Biochemist: A glutamate stands out from an alanine-rich helix on our target, a GntR-family DNA-binding transcriptional regulator from Actinomycetes.

The target sequence is: MPEHCEAALLPVASTTRRDGVIAQIKRAIVLGSLQPGEKLTEARLSSELNVSRPTVREALGQLAQEGLLVQEPYRGLRVASLDDAALLDIAETRMALDMQAVSAILADASGHRMELVLQAWRDFDARAFDPDPLVYHEAHLAFHRSIWAASENYLLMRLWPVTEAHITIALLHDQYTRADPARAHAVHAALIEAFETCDLEQIRAAFTVHTIGSARELVALLAARRAAT

The starting nanobody is: EVQLVESGGGLVQPGGSLRLSCVGSGRTDRIALMGWYRQAPGQEPEFLARISSRGRTHYADSVKGRFTISRDLAKSTVYLQMDYLKPEDTAVYYCNALTFDEPDFAWGQGTQVTVSS

Backbone model:
């Protein structure tokens, strides 16, 4: 009766000023003008973005829900940051999940899953030198998501949103420390060269360099910067 | 580990051509990519071109259409054919390689290219 019919979900409202604030904060994080661990206040952002404090509060709440910001007691709201141990944990966990995807891709005798990987590469390659750092960041993240998607493993795709914020923050830490687009393109090209060998151990070696090796280098660079101060 | 040796640099007039060579030795079976960078005095290194083990190429916009990267499959050698050279192409040109199992590029020692009348 009415409750059965009228209990239907309502359409979600279209884009709002909140969405514009979210985009500007994400852009600032990607560009490095908001650094990992940096404290944010509603008053600062309201002033800088010329937007009401309630709108800013809503945007910050959504970014915290997504994991890009962290609300901590007595420390306020901050851009998410990963310590050395967390960066290594993310890399090791991501490596294990990446290799599960690789195994499923290689097990597909039809070659369809490999073609999905090659398409993901072409999509990334088309944007790998985009001058807009946000476009690059989104393409970079999408490339890694697309490798999991190419596996056609249902659970990996369910896990991606759960891990996405951690992977995003790890990629941004690397980007802030090693801004070198040609090197970044080369290391992703090497992953694809490895995929096309269809040799699990060569692919494993390439992923080890790409994820664990890269994370260890990042941790060493960050430690060196702390020691220099 | 991979060792790289560049050759073919020198002095050339504007509008001229030059061909650089880079010979790899050592663990060349692990090479995924080889490529070229250049660095002028007081400038940051600039990516120019790379070629994969399967022949896929990529070029910087600044040299696209003038520079051609190629390779000799049998010898772990790459070439950079540089045409229509300009004074702003004057730099030290470096070969590099990226292997499947190393995080950093291997680099050659560089070869000087000077474009002047």
């Amino acid at each position: 009766m009415p409750e059965h019919c009228e209990a239907a979900l309502l359409p979600v409202a279209s884009t709002t000023r909140r969405d514009g604030v979210i985009a500007q904060i994400k852009r600032a994080i990607v560009l490095g003008s908001l650094q990992p661990g940096e404290k944010l206040t509603e008053a600062r952002l309201s002033s800088e973005l010329n937007v009401s404090r309630p709108t800013v509060r809503e945007a910050l709440g959504q970014l915290a829900q997504e994991g890009l910001l962290v609300q901590e007691p007595y420390r306020g709201l901050r851009v998410a940051s990963l310590d050395d141990a967390a960066l290594l944990d993310i890399a090791e966990t991501r490596m294990a999940l990446d290799m599960q995807a690789v195994s499923a891709i290689l097990a597909d005798a039809s070659g369809h899953r490999m073609e999905l990987v090659l398409q993901a590469w072409r999509d990334f390659d088309a944007r790998a030198f985009d001058p807009d750092p946000l476009v690059y960041h989104e393409a970079h993240l999408a490339f890694h998501r697309s490798i999991w998607a190419a596996s056609e493993n249902y659970l990996l795709m369910r896990l991606w949103p759960v891990t996405e914020a951690h992977i995003t923050i790890a990629l941004l830490h690397d980007q802030y420390t090693r801004a070198d687009p040609a090197r970044a393109h080369a290391v992703h090209a090497a992953l694809i060269e490895a995929f096309e060998t269809c040799d699990l151990e060569q692919i494993r070696a390439a992923f080890t360099v790409h994820t664990i090796g890269s994370a260890r280098e990042l941790v060493a660079l960050l430690a060196a910067r702390r020691a220099a101060t | 580990e991979v060792q790289l040796v560049e050759s073919g640099g020198g002095l050339v007039q504007p509008g001229g051509s030059l061909r650089l060579s880079c010979v790899g030795s050592g663990r060349t079976d692990r090479i995924a990519l080889m490529g070229w960078y250049r660095q002028a005095p007081g400038q940051e290194p600039e990516f120019l071109a790379r070629i994969s083990s399967r022949g896929r190429t990529h070029y910087a916009d600044s040299v696209k259409g003038r520079f051609t990267i190629s390779r000799d499959l049998a010898k772990s050698t790459v070439y950079l054919q540089m045409d229509y050279l300009k004074p702003e192409d004057t730099a030290v040109y470096y070969c590099n390689a990226l292997t499947f199992d190393e995080p950093d590029f291997a680099w050659g020692q560089g070869t000087q290219v000077t474009v002047s009348s």

How does the nanobody meet that glutamate?

Structural biologist: It surrounds the target's E193 with S52, S53, R54 and R56 of CDR2. Its A32, L33, L98 and F105 cover the small hydrophobic target residues nearby: A186, V187, A189 and A190. These structures and all the effects we discuss come from computation, with no experimental measurement. Numbering is sequential along each chain, not an antibody scheme, and any number above 117 belongs to the target.

Biochemist: What does P103->L in CDR3 do?

Structural biologist: It is predicted to boost binding. Proline offers only a backbone hydrogen bond to the target's R183. Leucine keeps that bond and also lies against V209, G213, S214 and E217, probably covering surface that the compact ring cannot reach. This becomes the parent sequence, the best so far and the basis for further replacements.

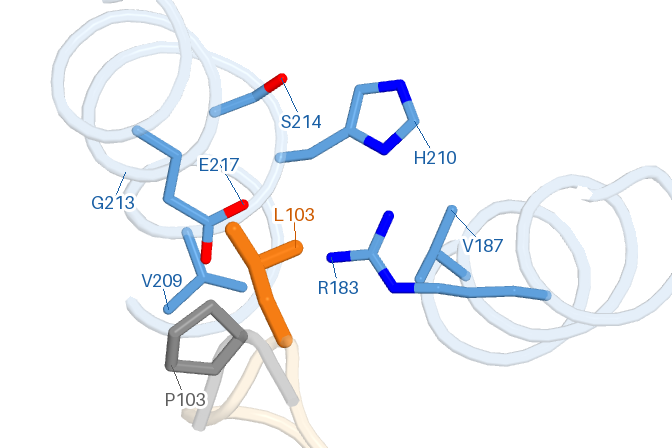
P103->L, with the old side chain in gray, the new one in orange, and target residues including R183, V209 and E217 in blue. Here and below, any dashes link polar atoms that lie close in one sampled model; the text follows the consensus of the predictions, so the two can differ.

Biochemist: And S53->R + F100->M?

Structural biologist: That variant is expected to be a stronger binder, and both replacements are kept. In CDR2, position 53 trades a hydrogen bond to the target's E193 for packing against it. In CDR3, methionine retains phenylalanine's contacts with E193 and A194 and adds T197, while giving up Q202 and a backbone hydrogen bond with A206. Either replacement could be responsible.

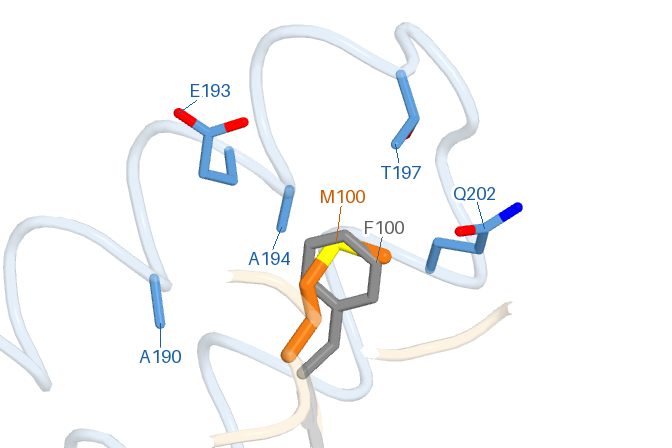
F100->M beside the target's E193, A194, T197 and Q202.

Biochemist: How does R53->S + L103->R compare?

Structural biologist: It is predicted to diminish binding, so the parent sequence stays. S53 recovers its hydrogen bond to E193. R103 forms a salt bridge with the target's E217, but loses the backbone bond to R183 and brings positive charge near R178 and R183. That repulsion may outweigh the new pairing, though the reversal at 53 could also contribute.

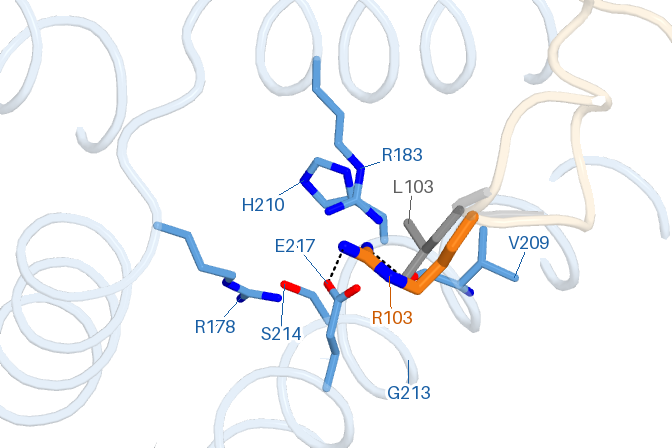
L103->R among the target's R178, R183, V209 and E217.

Biochemist: What about L98->F + D104->N, both in CDR3?

Structural biologist: A much weaker binder is expected, and the complex cannot be modelled reliably. In the parent sequence, L98 rests on the target's A186, V187 and A190, while D104 sits near the like-charged E217. Removing that charge seems harmless, so I suspect the bulky ring at 98, but the two effects are not separated.

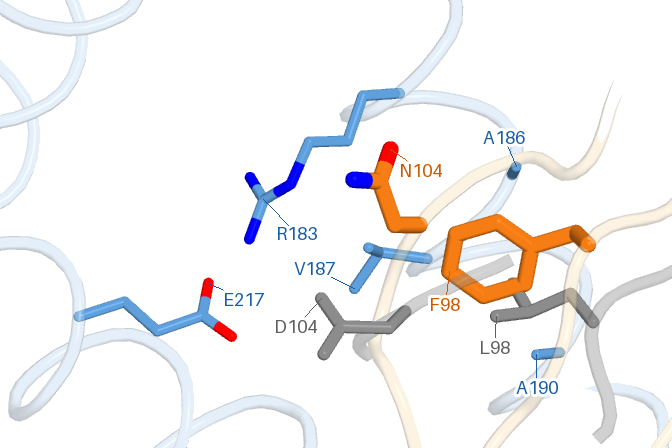
L98->F + D104->N with the target's A186, V187, A190 and E217.

Biochemist: And R30->G + L103->P?

Structural biologist: The pair is predicted to diminish binding. Position 30, in CDR1, has no consistent target contact as either residue. Proline keeps the backbone bond to R183 but gives up leucine's packing around V209, and the nanobody's R53 loses contact with E193. The lost packing is the likeliest cause.

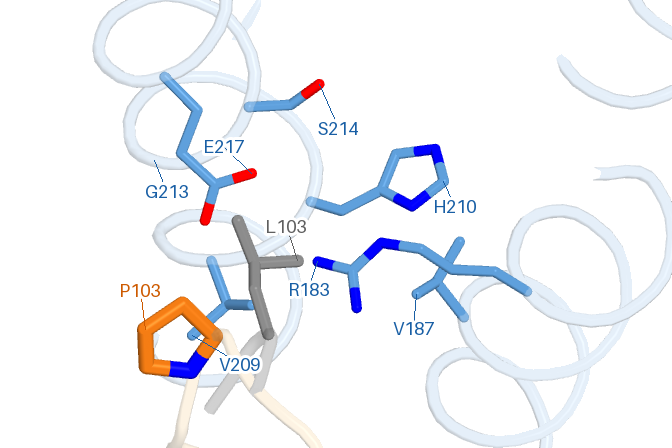
L103->P near the target's R183, V209, S214 and E217.

Biochemist: What happens with F105->W?

Structural biologist: This CDR3 replacement is predicted to diminish binding sharply. Phenylalanine lies against the target's R183 and A186, whereas tryptophan keeps only A186. The larger ring probably cannot settle alongside the arginine in the same way.

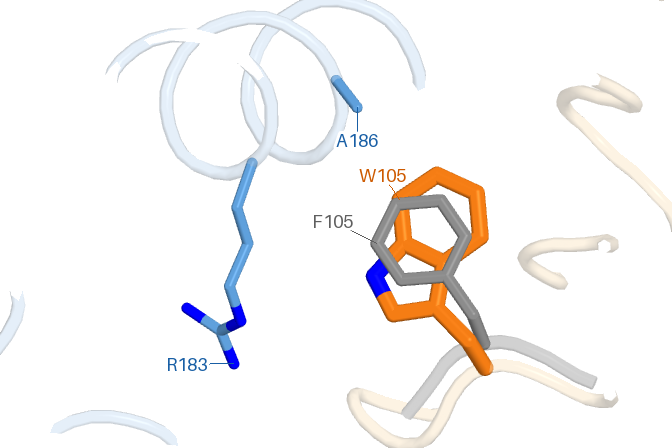
F105->W beside the target's R183 and A186.

Biochemist: How about L33->V + L103->P?

Structural biologist: The variant is expected to be a weaker binder. In CDR1, valine keeps leucine's contact with the target's A189 but loses A186, and P103 merely grazes the patch that L103 covers. Framework residues Y37 and F47 gain contacts, while R53 and M100 come away from E193. Proline at 103 is the suspect, since leucine there was favored on its own.

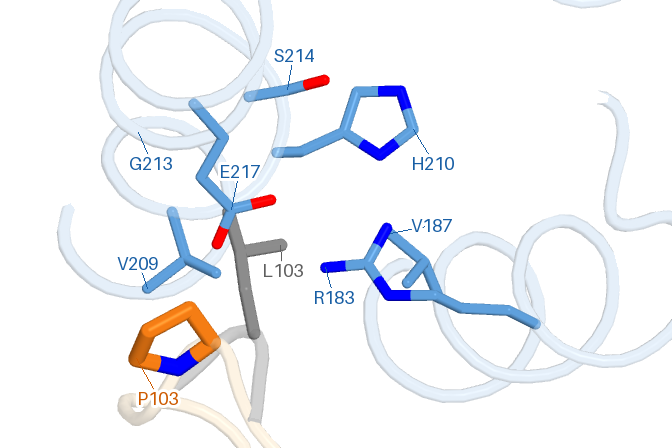
L103->P with the target's R183, V209 and E217.

Biochemist: What of R54->S + T99->P?

Structural biologist: Together they are predicted to boost binding, and both enter the parent sequence. S54 gives up arginine's salt bridge and packing with the target's E196, but keeps the backbone bond to E193 and adds hydrogen bonds to both glutamates. R53 and M100 lose their packing on E193. In CDR3, T99 only brushes A190, and proline makes no lasting contact. The gain could come from serine's short-range bonds, from proline stiffening the loop, or both.

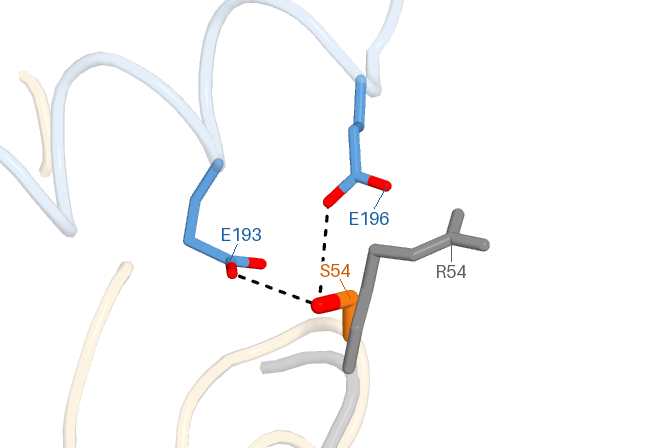
R54->S beside the target's E193 and E196.

Biochemist: And A32->N + L103->W?

Structural biologist: That is expected to be a far weaker binder, with no dependable placement on the target. A32 in CDR1 normally sits against the target's A190 and E193, and L103 against the V209 patch. Both side chains grow, so crowding at either site is plausible.

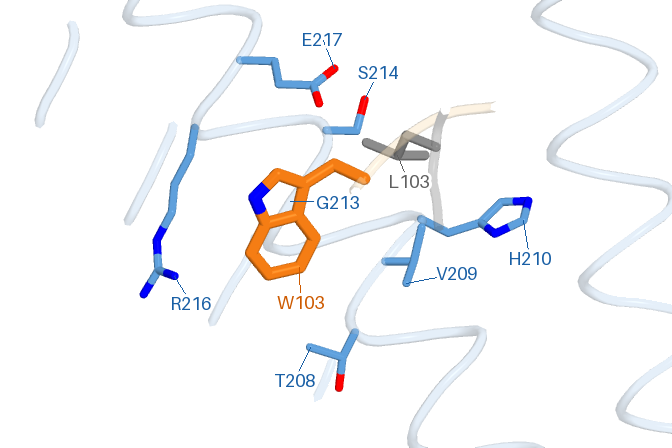
L103->W near the target's V209, G213, R216 and E217.

Biochemist: What does R30->N + A32->L give?

Structural biologist: Again a much weaker binder is expected, and the binding geometry is uncertain. R30 only skims the target's Q202 and A205 in the parent sequence, so the closely packed position 32 seems the likelier cause. A space that suits a methyl group may not admit leucine.

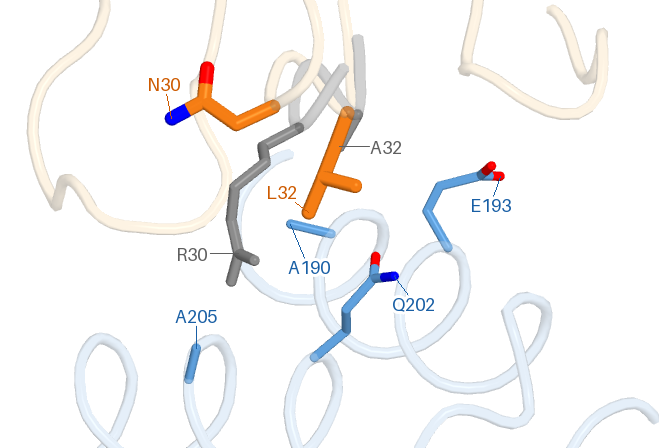
R30->N + A32->L with the target's A190, E193, Q202 and A205.

Biochemist: And A32->Q + R50->S?

Structural biologist: These are predicted to diminish binding greatly, leaving no trustworthy model of the complex. In CDR2, R50 hydrogen-bonds to the target's H185 and rests on A186, and serine is probably too short to do either. Every larger residue at 32 has accompanied a steep predicted loss, but always alongside another replacement.

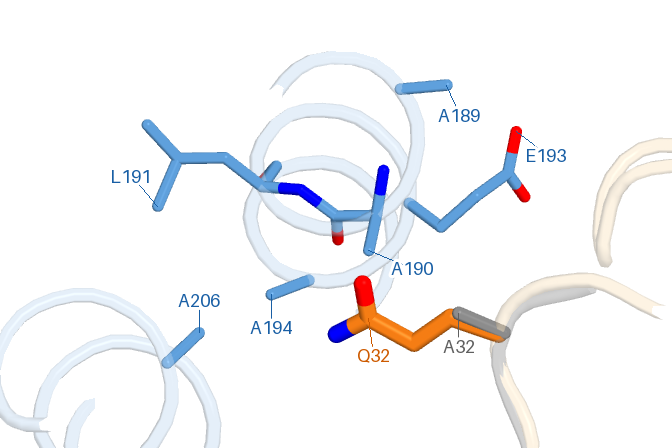
A32->Q, laid onto the parent sequence's pose, near the target's A189, A190 and E193.

Biochemist: What about S52->H alone?

Structural biologist: It is expected to make a much weaker binder. Histidine, like serine, hydrogen-bonds to the target's E193 and lies against it, and R53 regains contact there. However, the nanobody's S54 loses its bond to E196. The ring may shift CDR2, though the contacts hardly explain so large an effect.

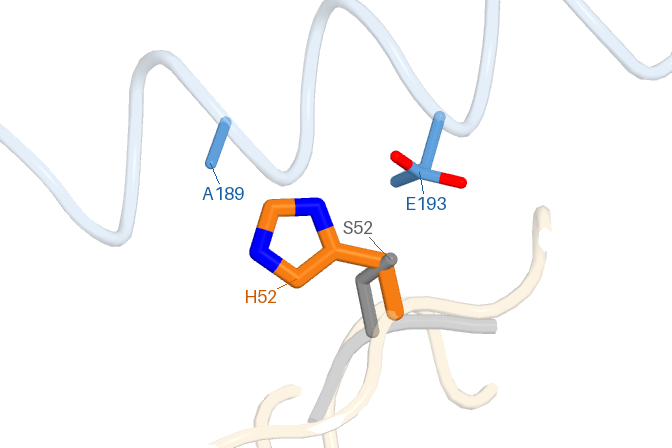
S52->H beside the target's A189 and E193.

Biochemist: And S52->Y?

Structural biologist: Tyrosine, too, is predicted to diminish binding severely. It packs against the target's A189 and E193 but lacks serine's hydrogen bond. L33 loses A189 and S54 again loses E196, although R53 and M100 gain contacts with E193. Both rings cost the same neighboring bond, which suggests that position 52 needs to be small.

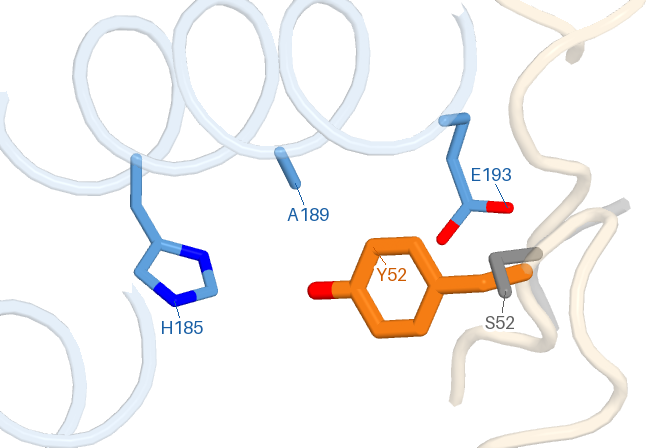
S52->Y with the target's H185, A189 and E193.

Biochemist: How does L103->M fare?

Structural biologist: Predicted binding is essentially unchanged, so leucine stays. Methionine keeps the backbone bond to the target's R183 and contacts with V209 and S214, but not G213 or E217. The nanobody's D101 also loses A205. A flexible hydrophobic chain of similar size apparently covers enough of the patch.

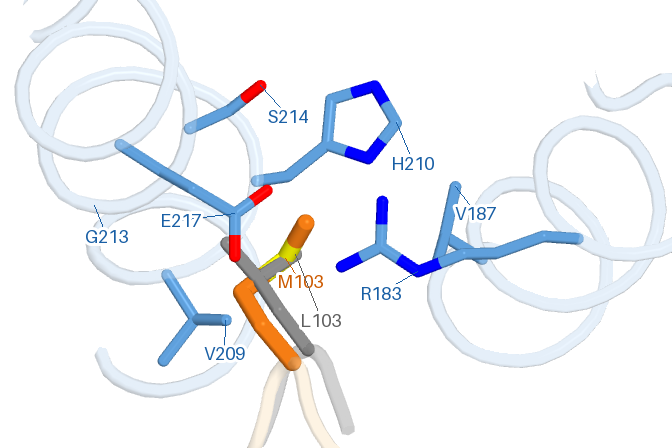
L103->M among the target's R183, V209, G213, S214 and E217.

Biochemist: And R50->K + L103->E?

Structural biologist: This variant is expected to be a far weaker binder, and no convincing arrangement emerges. Lysine preserves the charge at 50 but lacks arginine's broad hydrogen-bonding group, which may matter at the target's H185. Glutamate at 103 would put negative charge near E217. Either could be costly.

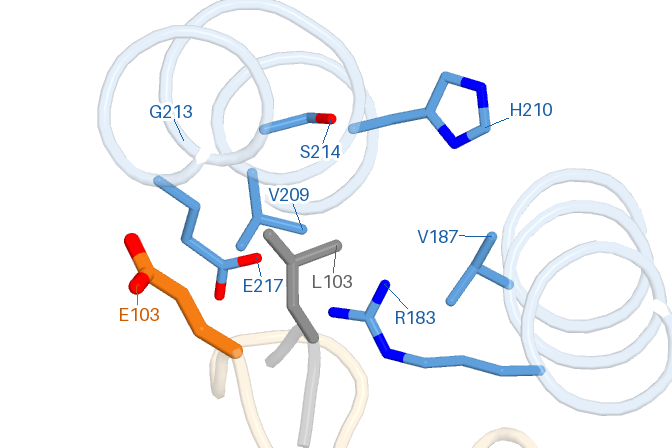
L103->E, laid onto the parent sequence's pose, near the target's R183, V209 and E217.

Biochemist: What does L33->V do by itself?

Structural biologist: It is predicted to boost binding and joins the parent sequence. Leucine presses on the target's A186 and A189, while valine only brushes them and A190. Elsewhere, R53 gains packing on E193, R56 on W121, and F105 on R183. A shorter side chain may let the surrounding loops sit closer. Its earlier pairing with L103->P may have hidden this benefit, although the parent sequence also differed then.

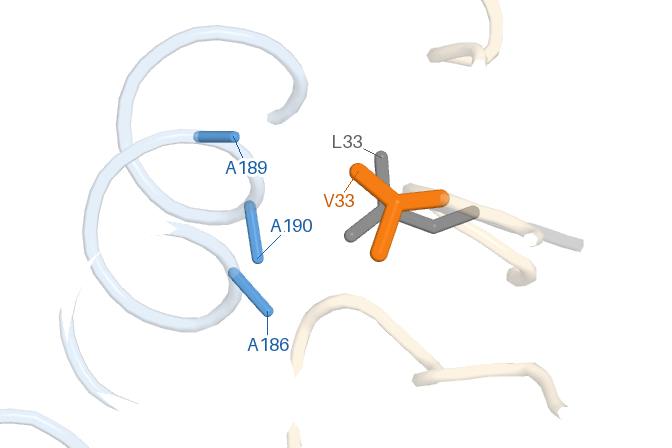
L33->V beside the target's A186, A189 and A190.

Biochemist: And L98->P + F105->I?

Structural biologist: The combination is predicted to diminish binding heavily. Proline keeps the target's A186 but exchanges V187 for A190, while isoleucine retains R183 and A186 and adds V187. Framework contacts rearrange, with Y37 and P45 gaining and F47 losing, and R50 loses its hydrogen bonds to H185 and the A182 backbone. I infer that the nanobody shifts at the expense of those bonds.

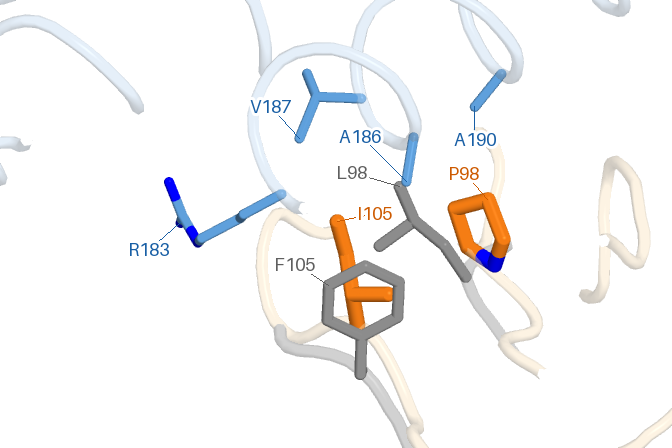
L98->P + F105->I with the target's R183, A186, V187 and A190.

Biochemist: Which design comes out best overall?

Structural biologist: The one carrying L33->V + S53->R + R54->S + T99->P + F100->M + P103->L. It is expected to be a much stronger binder than the starting nanobody, and its interface is modelled with confidence.

Its sequence is: EVQLVESGGGLVQPGGSLRLSCVGSGRTDRIAVMGWYRQAPGQEPEFLARISRSGRTHYADSVKGRFTISRDLAKSTVYLQMDYLKPEDTAVYYCNALPMDELDFAWGQGTQVTVSS

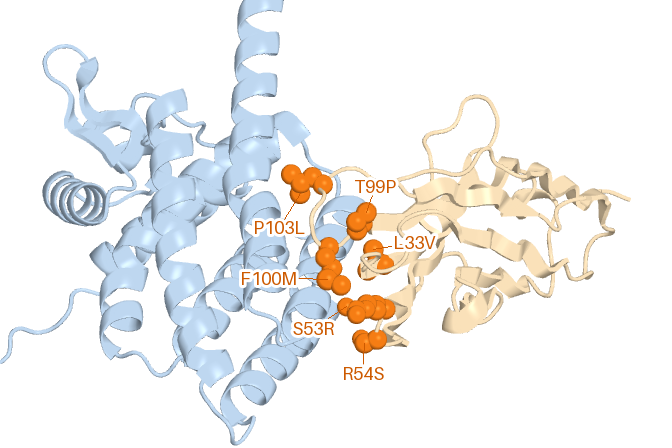
The whole final complex, with the target in pale blue, the nanobody in pale orange, and side chains that differ from the start as orange spheres.

Biochemist: So what does this target want from a binder?

Structural biologist: The predictions favor small hydrogen-bonding side chains facing its E193 and E196, with serines at nanobody positions 52 and 54 backed by salt bridges from R56. They favor keeping R50 bonded to the target's H185 and A182 backbone. The alanine-rich helix appears to suit modest hydrophobic residues, A32, V33 and L98, flanked by M100 and F105. At 103, leucine or methionine covers the patch around the target's V209.

They disfavor rings at 52, tryptophan at 105 and proline at 103. Larger residues at 32, replacements at 50 or 98, and charge or tryptophan at 103 also look risky, though that evidence comes only from paired replacements. Against this helix, predicted binding seems to depend more on a close fit than on added bulk.